Scientist: The target is phosphopentomutase: MRYALLLRGINVGGKNKVVMADLKKDLAGLGFENPVSYINSGNLFFDSEEQEERIREILSAYFSRSYDFPLPFVLVSSAMIQKETANLPAWWKDETAFRRDVLFYLPETDRESVQELAGSWANDKEQLHFGQTAFFYSNADQADYLKSNYHKKLLKSSFYKQLTIRNDKTFQKIVELVNEK

The starting design is a 65-residue minibinder: SLKKILKKLFPKLTPKQKKGIEDFLKDNPNATKDQVDDFLTQPGDPEFMSVLDKFIALVEEEKKQ

Predicted structure:
Amino acid sequence: MRYALLLRGINVGGKNKVVMADLKKDLAGLGFENPVSYINSGNLFFDSEEQEERIREILSAYFSRSYDFPLPFVLVSSAMIQKETANLPAWWKDETAFRRDVLFYLPETDRESVQELAGSWANDKEQLHFGQTAFFYSNADQADYLKSNYHKKLLKSSFYKQLTIRNDKTFQKIVELVNEK
Amino acid sequence: SLKKILKKLFPKLTPKQKKGIEDFLKDNPNATKDQVDDFLTQPGDPEFMSVLDKFIALVEEEKKQ
């Protein structure tokens, strides 16, 4: 089955350096097949016949021994991404929205607290959909987005560390690459 | 164009912010505006959210031209 591996907070401001070429070689060395990467923010794709929980164990051990900083990650199967995309509300497909973001939950995320806080931030120009692997956010308007609690408070919130964020264009590419073949 | 936007953006940045974007572009030499936007939404540092605000403003300014 094909999997998406999404990293959080790498290659930012000269910190937490992860070289995608090296990571792809290491994934191949771990027995993961056909490794592909997209952008150095850490979007990787591979095939494996291992059980998903076993894949998480192998990756956790690899990141722990290979990097001297915490490297939280999201692992999502092609089957789960297909389920997520099938359940997206009609407003997510509206390309006239100013901003659309996908906020993937890390494995230890308190999803109920995240959903409650994000819901309390939303105004009438914002839409939220709480999926199984991520919540989906849109804002219709630039000025509202820049003033929004979502935008202003995200880095200071209790759930910032519990998420890894991708914009709508990167999410579309993730869907494409995880469903190849 | 991303090149024009970056020319206007870089003078507004700290050395740390500029290096972060330069390193990204070195690793992604054909990066698009959407890929830069996505990189800037990766909040590992509060400084990069302020770069996103400036980048968004310049992208929207260019659309009006």
């Amino acid at each position: 089955m094909r999997y998406a591996l999404l990293l959080r907070g790498i290659n930012v401001g000269g910190k937490n350096k992860v070289v995608m070429a090296d990571l792809k070689k290491d994934l191949a060395g771990l027995g993961f097949e056909n490794p592909v990467s997209y952008i150095n923010s850490g979007n990787l794709f591979f095939d494996s016949e291992e059980q998903e929980e076993r894949i998480r164990e192998i990756l956790s051990a690899y990141f722990s021994r290979s990097y001297d900083f915490p490297l939280p990650f999201v692992l999502v199967s092609s089957a789960m991404i297909q389920k997520e995309t099938a359940n997206l509300p009609a407003w997510w497909k509206d390309e006239t929205a100013f901003r659309r973001d996908v906020l993937f939950y890390l494995p230890e995320t308190d999803r109920e607290s995240v959903q409650e806080l994000a819901g309390s931030w939303a105004n009438d120009k914002e839409q939220l959909h709480f999926g199984q692997t991520a919540f989906f956010y849109s804002n219709a308007d630039q000025a509202d987005y820049l003033k929004s609690n979502y935008h202003k408070k995200l880095l200071k919130s209790s759930f910032y560390k519990q998420l890894t964020i991708r914009n709508d264009k990167t999410f579309q590419k993730i869907v494409e690459l995880v469903n190849e073949k | 164009s991303l090149k024009k936007i970056l020319k206007k953006l870089f003078p507004k940045l700290t050395p740390k912010q500029k290096k972060g974007i330069e390193d990204f572009l070195k690793d992604n030499p054909n990066a698009t505006k959407d890929q830069v936007d996505d990189f800037l939404t990766q909040p590992g540092d509060p400084e990069f959210m302020s770069v996103l605000d400036k980048f968004i403003a310049l992208v929207e300014e260019e659309k009006k031209q």

How does it sit?

Colleague: Every structure and outcome here is a computational prediction, not a measurement. On binder helix 3, Gln35 meets target Tyr38 and Ile39, while Asp37 and Asp38 face target Arg99, Asn167 and Thr170. Helix 2 lies beside target Ile39 and Asn40, a loop reaches target Tyr160, and helix 4 runs past target Leu155, His151 and Phe98. Each trial is compared with the reference, the best design so far.

Scientist: If the binder carried p.Asp37His and p.Asp38Ser, would binding get stronger?

Colleague: No, it is predicted to weaken greatly. His37 keeps the hydrogen bond to target Asn167 but loses the salt bridge to target Arg99. Ser38 still bonds to target Thr170, but gives up aspartate's packing and its bond to the target Asn167 backbone. Either substitution could be responsible.

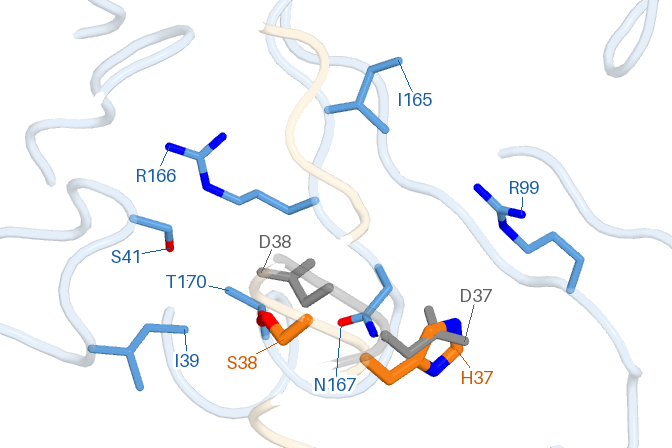
Binder p.Asp37His and p.Asp38Ser near target Arg99, Asn167 and Thr170, with old side chains gray, new ones orange and target residues blue. Each close-up shows one of several predicted models, with close polar atoms joined by dashes; the text follows the consensus of the predictions, so the two can differ.

Scientist: How does p.Asp37Glu stack up against the reference?

Colleague: Behind it in predicted binding. Glutamate preserves the salt bridge to target Arg99 but not the hydrogen bond to target Asn167, and binder Pro46 leaves target Leu155. Charge alone seems insufficient, with the shorter aspartate better placed to serve both partners.

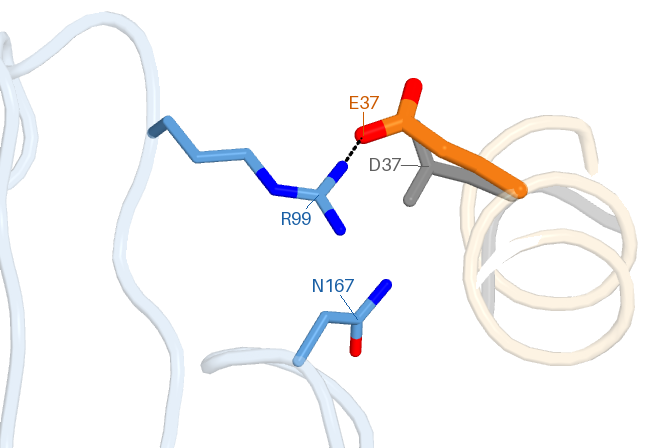
Binder p.Asp37Glu beside target Arg99 and Asn167.

Scientist: If p.Asp38Tyr and p.Gly44Val were the only differences, would binding remain the same?

Colleague: No, it is expected to decrease sharply. The variant cannot be placed reliably, so its contacts are unknown. Tyrosine may crowd the site at target Asn167 and Thr170, or valine may strain the loop where glycine's backbone bonds to target Tyr160.

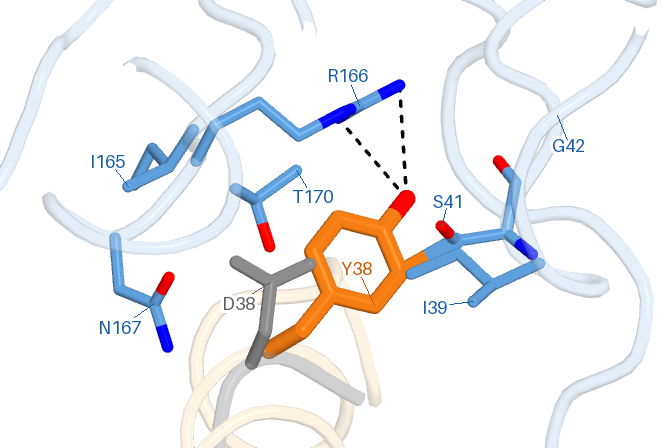
Binder p.Asp38Tyr near target Arg166, Asn167 and Thr170.

Scientist: Is p.Asp34Ser with p.Asp38Thr likely to harm binding?

Colleague: Yes, the predicted harm is large. Ser34, on helix 3, keeps the contacts with target Asn167 and Lys169 and adds a hydrogen bond to the former. Thr38 bonds to target Asn167 and Thr170 but loses the bond to that asparagine's backbone. That loss may matter, as may removing two negative charges near basic target residues.

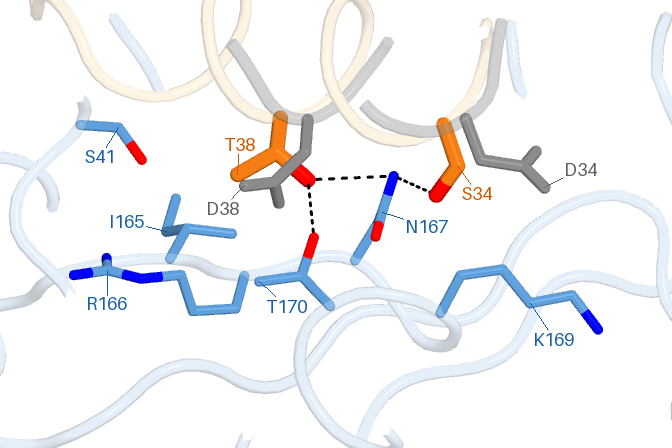
Binder p.Asp34Ser and p.Asp38Thr near target Asn167, Lys169 and Thr170.

Scientist: Does the version with p.Gln35Leu and p.Phe39Asn improve on the reference?

Colleague: No, predicted binding declines steeply. Leucine cannot make glutamine's hydrogen bond to target Tyr38. Binder Phe39 only grazes target Asn11, though its ring might support the binder's fold. With the variant's placement uncertain, both explanations are conjecture.

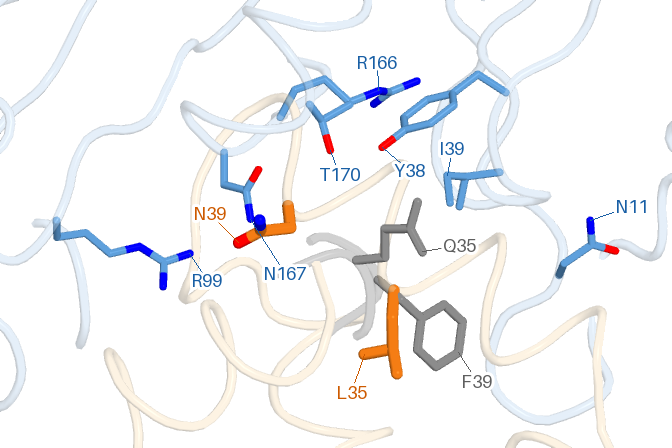
Binder p.Gln35Leu and p.Phe39Asn, laid onto the reference pose, near target Asn11, Tyr38 and Ile39.

Scientist: Would p.Ile56Lys strengthen binding?

Colleague: No, modelled binding is much weaker. On helix 4, isoleucine rests against target Phe98, Gln142 and Tyr145, whereas lysine retains only the phenylalanine. The salt bridge from binder Asp37 to target Arg99 also disappears. A positive charge probably suits this largely aromatic patch poorly, especially with an arginine nearby.

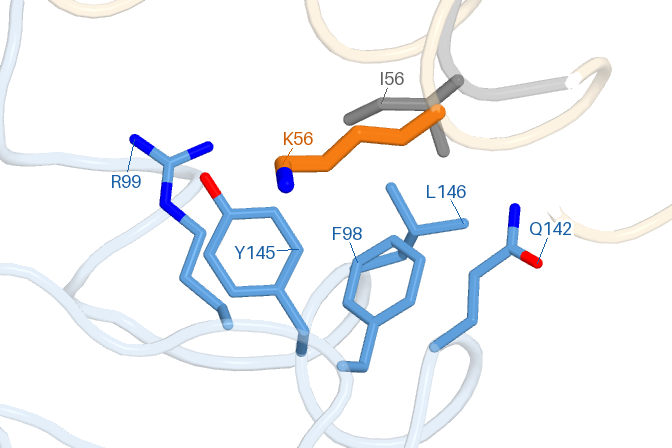
Binder p.Ile56Lys near target Phe98, Arg99, Gln142 and Tyr145.

Scientist: Where does p.Gln35Arg stand against the reference?

Colleague: Far behind it in the predictions. Arginine still touches target Ile39 but loses the hydrogen bond and packing with target Tyr38. Binder Asp38 also loses packing with target Arg166 and Thr170, suggesting that the longer, charged side chain disturbs the neighbouring fit.

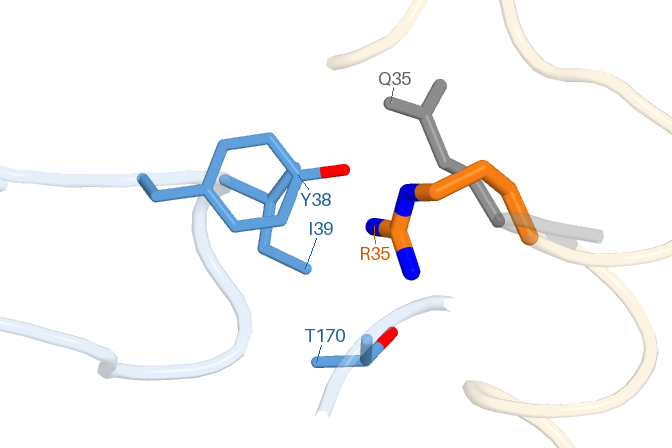
Binder p.Gln35Arg near target Tyr38, Ile39 and Thr170.

Scientist: With p.Asp37Thr alone, would binding stay the same?

Colleague: No, computed binding falls a long way. Threonine loses the salt bridge to target Arg99 and merely brushes target Asn167. Glutamate keeps that bridge and costs less, which suggests that the charge and the hydrogen bond both contribute.

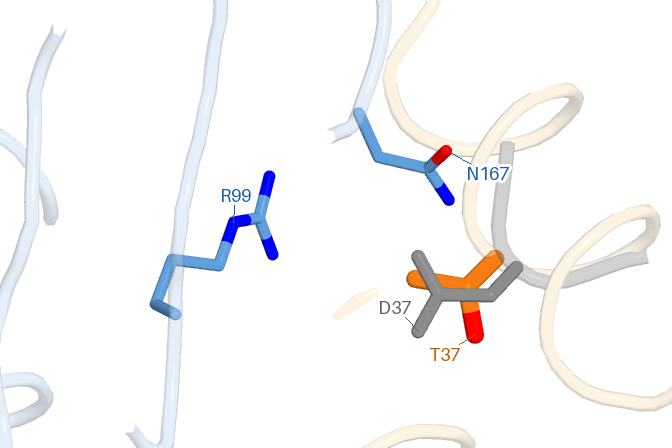
Binder p.Asp37Thr beside target Arg99 and Asn167.

Scientist: Are p.Phe24Leu and p.Asp38Glu together likely to be harmful?

Colleague: Yes, they are predicted to weaken binding. On helix 2, leucine gives up the ring's packing against target Ile39 and Asn40. Glu38 reproduces aspartate's contacts, but binder Gly44 loses its bond to target Tyr160 and binder Pro46 leaves target Leu155. The missing ring or the longer acid could each explain it.

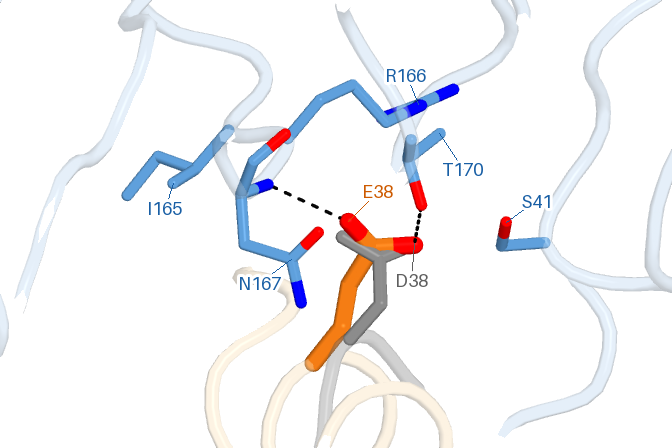
Binder p.Asp38Glu near target Arg166, Asn167 and Thr170.

Scientist: Compared with the reference, does p.Gln35Arg with p.Ile56Arg improve binding?

Colleague: No, predicted binding declines greatly. No dependable arrangement emerges for reading contacts. Arg35 is already very costly alone, and Arg56 would bring positive charge toward target Phe98 and Arg99, as lysine does, but its own share is unknown.

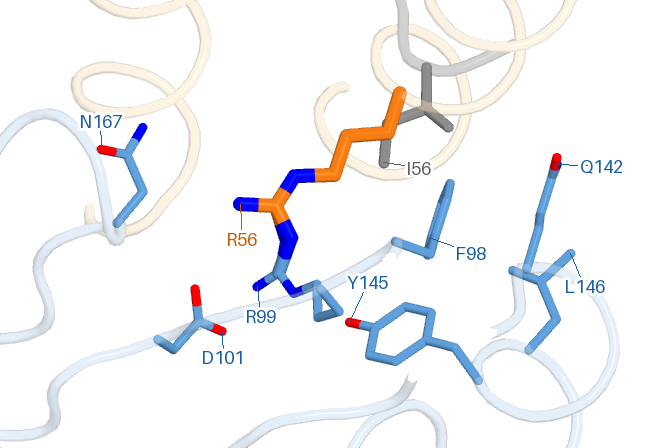
Binder p.Ile56Arg near target Phe98, Arg99 and Tyr145.

Scientist: If the binder carried p.Phe24Trp, would it bind more strongly?

Colleague: No, binding is expected to stay about the same. Tryptophan still lies against target Ile39 and trades packing with target Asn40 for a hydrogen bond. Either aromatic ring seems acceptable, and the starting design remains the reference.

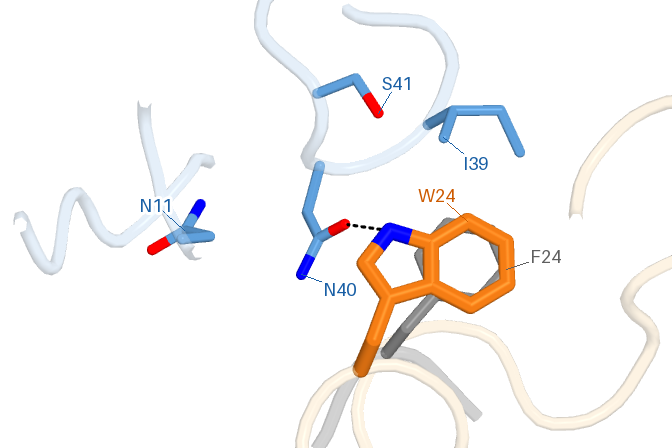
Binder p.Phe24Trp beside target Ile39 and Asn40.

Scientist: How does p.Met49Phe compare with the reference?

Colleague: Ahead of it in predicted binding, so it is carried forward. This helix 4 residue meets target His151 and Leu155 before and after, while binder Pro43 gains contact with target Thr164. The partners alone explain little, but a rigid ring may cover that surface better than flexible methionine.

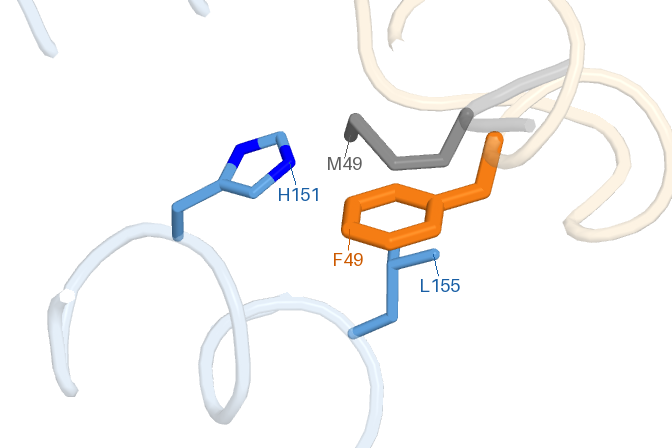
Binder p.Met49Phe beside target His151 and Leu155.

Scientist: If p.Gln42Ile and p.Asp53Phe were the only differences from this new reference, would binding be unchanged?

Colleague: No, it is predicted to decrease. Ile42, on helix 3, stays against target Ser41 and Arg166 but loses the hydrogen bond to the arginine. Phe53, on helix 4, replaces a hydrogen bond to target His151 with packing against target Tyr145, Leu146 and His151. The added nonpolar contact apparently fails to repay the lost bonds, and neither substitution is kept.

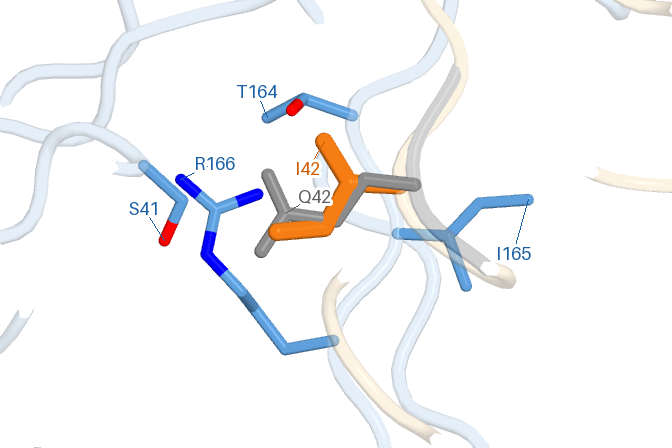
Binder p.Gln42Ile near target Ser41 and Arg166.

Scientist: Is p.Asp38Asn with p.Pro43Ser likely to hurt?

Colleague: No, the pair is predicted to help, and both join the reference. Asn38 keeps aspartate's hydrogen bonds to the target Asn167 backbone and target Thr170, so shape may matter more than charge here. In the loop, Ser43 touches target Val12, giving up proline's contacts with target Arg8, Gly9, Tyr160, Thr164 and Ile165. Binder Phe39 now also reaches target Val12, binder Gln42 bonds to the target Ser41 backbone, and the binder Asp45 backbone bonds to target Tyr160, although binder Asp27 loses a salt bridge to target Lys17. A more flexible loop may allow this resettling, but neither substitution can be credited alone.

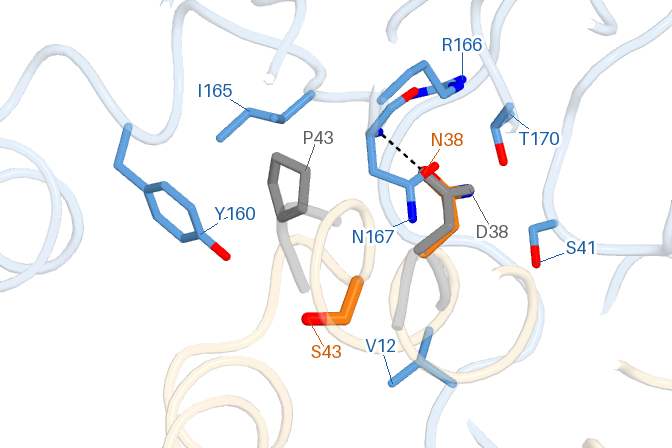
Binder p.Asp38Asn and p.Pro43Ser near target Val12, Tyr160, Asn167 and Thr170.

Scientist: Does adding p.Gly20Ala and p.Ser50Arg improve binding?

Colleague: No, predicted binding is on a par, so the reference stands. On helix 2, alanine skims target Gly13 just as glycine does. On helix 4, Arg50 reaches target Leu155, where serine has no lasting contact. That gain may be offset by binder Gly44 losing its bond to target Tyr160 and binder Phe48 leaving target Gly13.

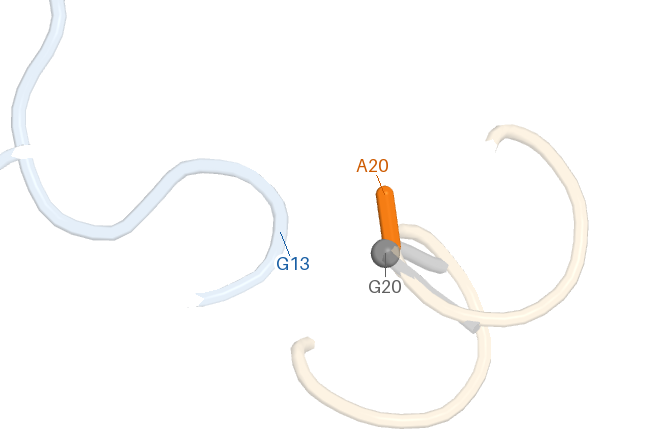
Binder p.Gly20Ala beside target Gly13.

Scientist: Which design is best overall?

Colleague: The one carrying p.Asp38Asn, p.Pro43Ser and p.Met49Phe, which is predicted to bind far better than the start and has a confidently modelled interface. Its sequence is: SLKKILKKLFPKLTPKQKKGIEDFLKDNPNATKDQVDNFLTQSGDPEFFSVLDKFIALVEEEKKQ

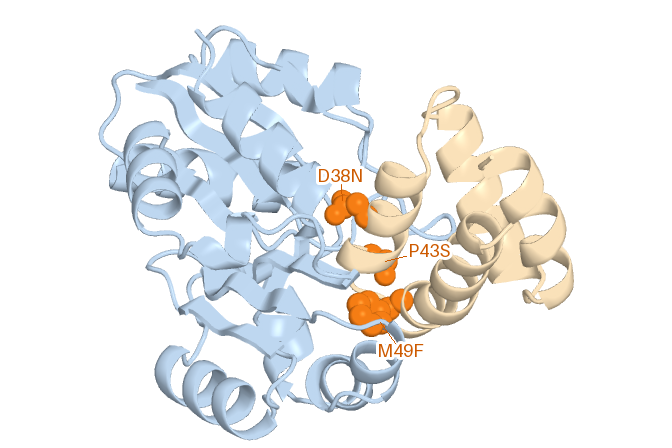
The whole final complex, with the target pale blue, the binder pale orange, and the side chains of binder Asn38, Ser43 and Phe49 as orange spheres.

Scientist: What does this target want from a binder?

Colleague: The predictions favor closely fitted polar side chains on binder helix 3. That means glutamine at 35 for target Tyr38, aspartate at 37 for target Arg99 and Asn167, and probably glutamine at 42 for target Arg166. Binder position 38 seems to need hydrogen bonds to the target Asn167 backbone and target Thr170, and does best as asparagine paired with serine at 43.

Around that polar centre, they favor hydrophobic binder residues: an aromatic ring at 24 against target Ile39, phenylalanine at 49 against target Leu155, and isoleucine at 56 against target Phe98. They argue against lengthening or neutralizing binder Asp37, placing positive charge at binder 35 or 56, and trading the hydrogen bonds of binder Gln42 and Asp53 together for nonpolar bulk.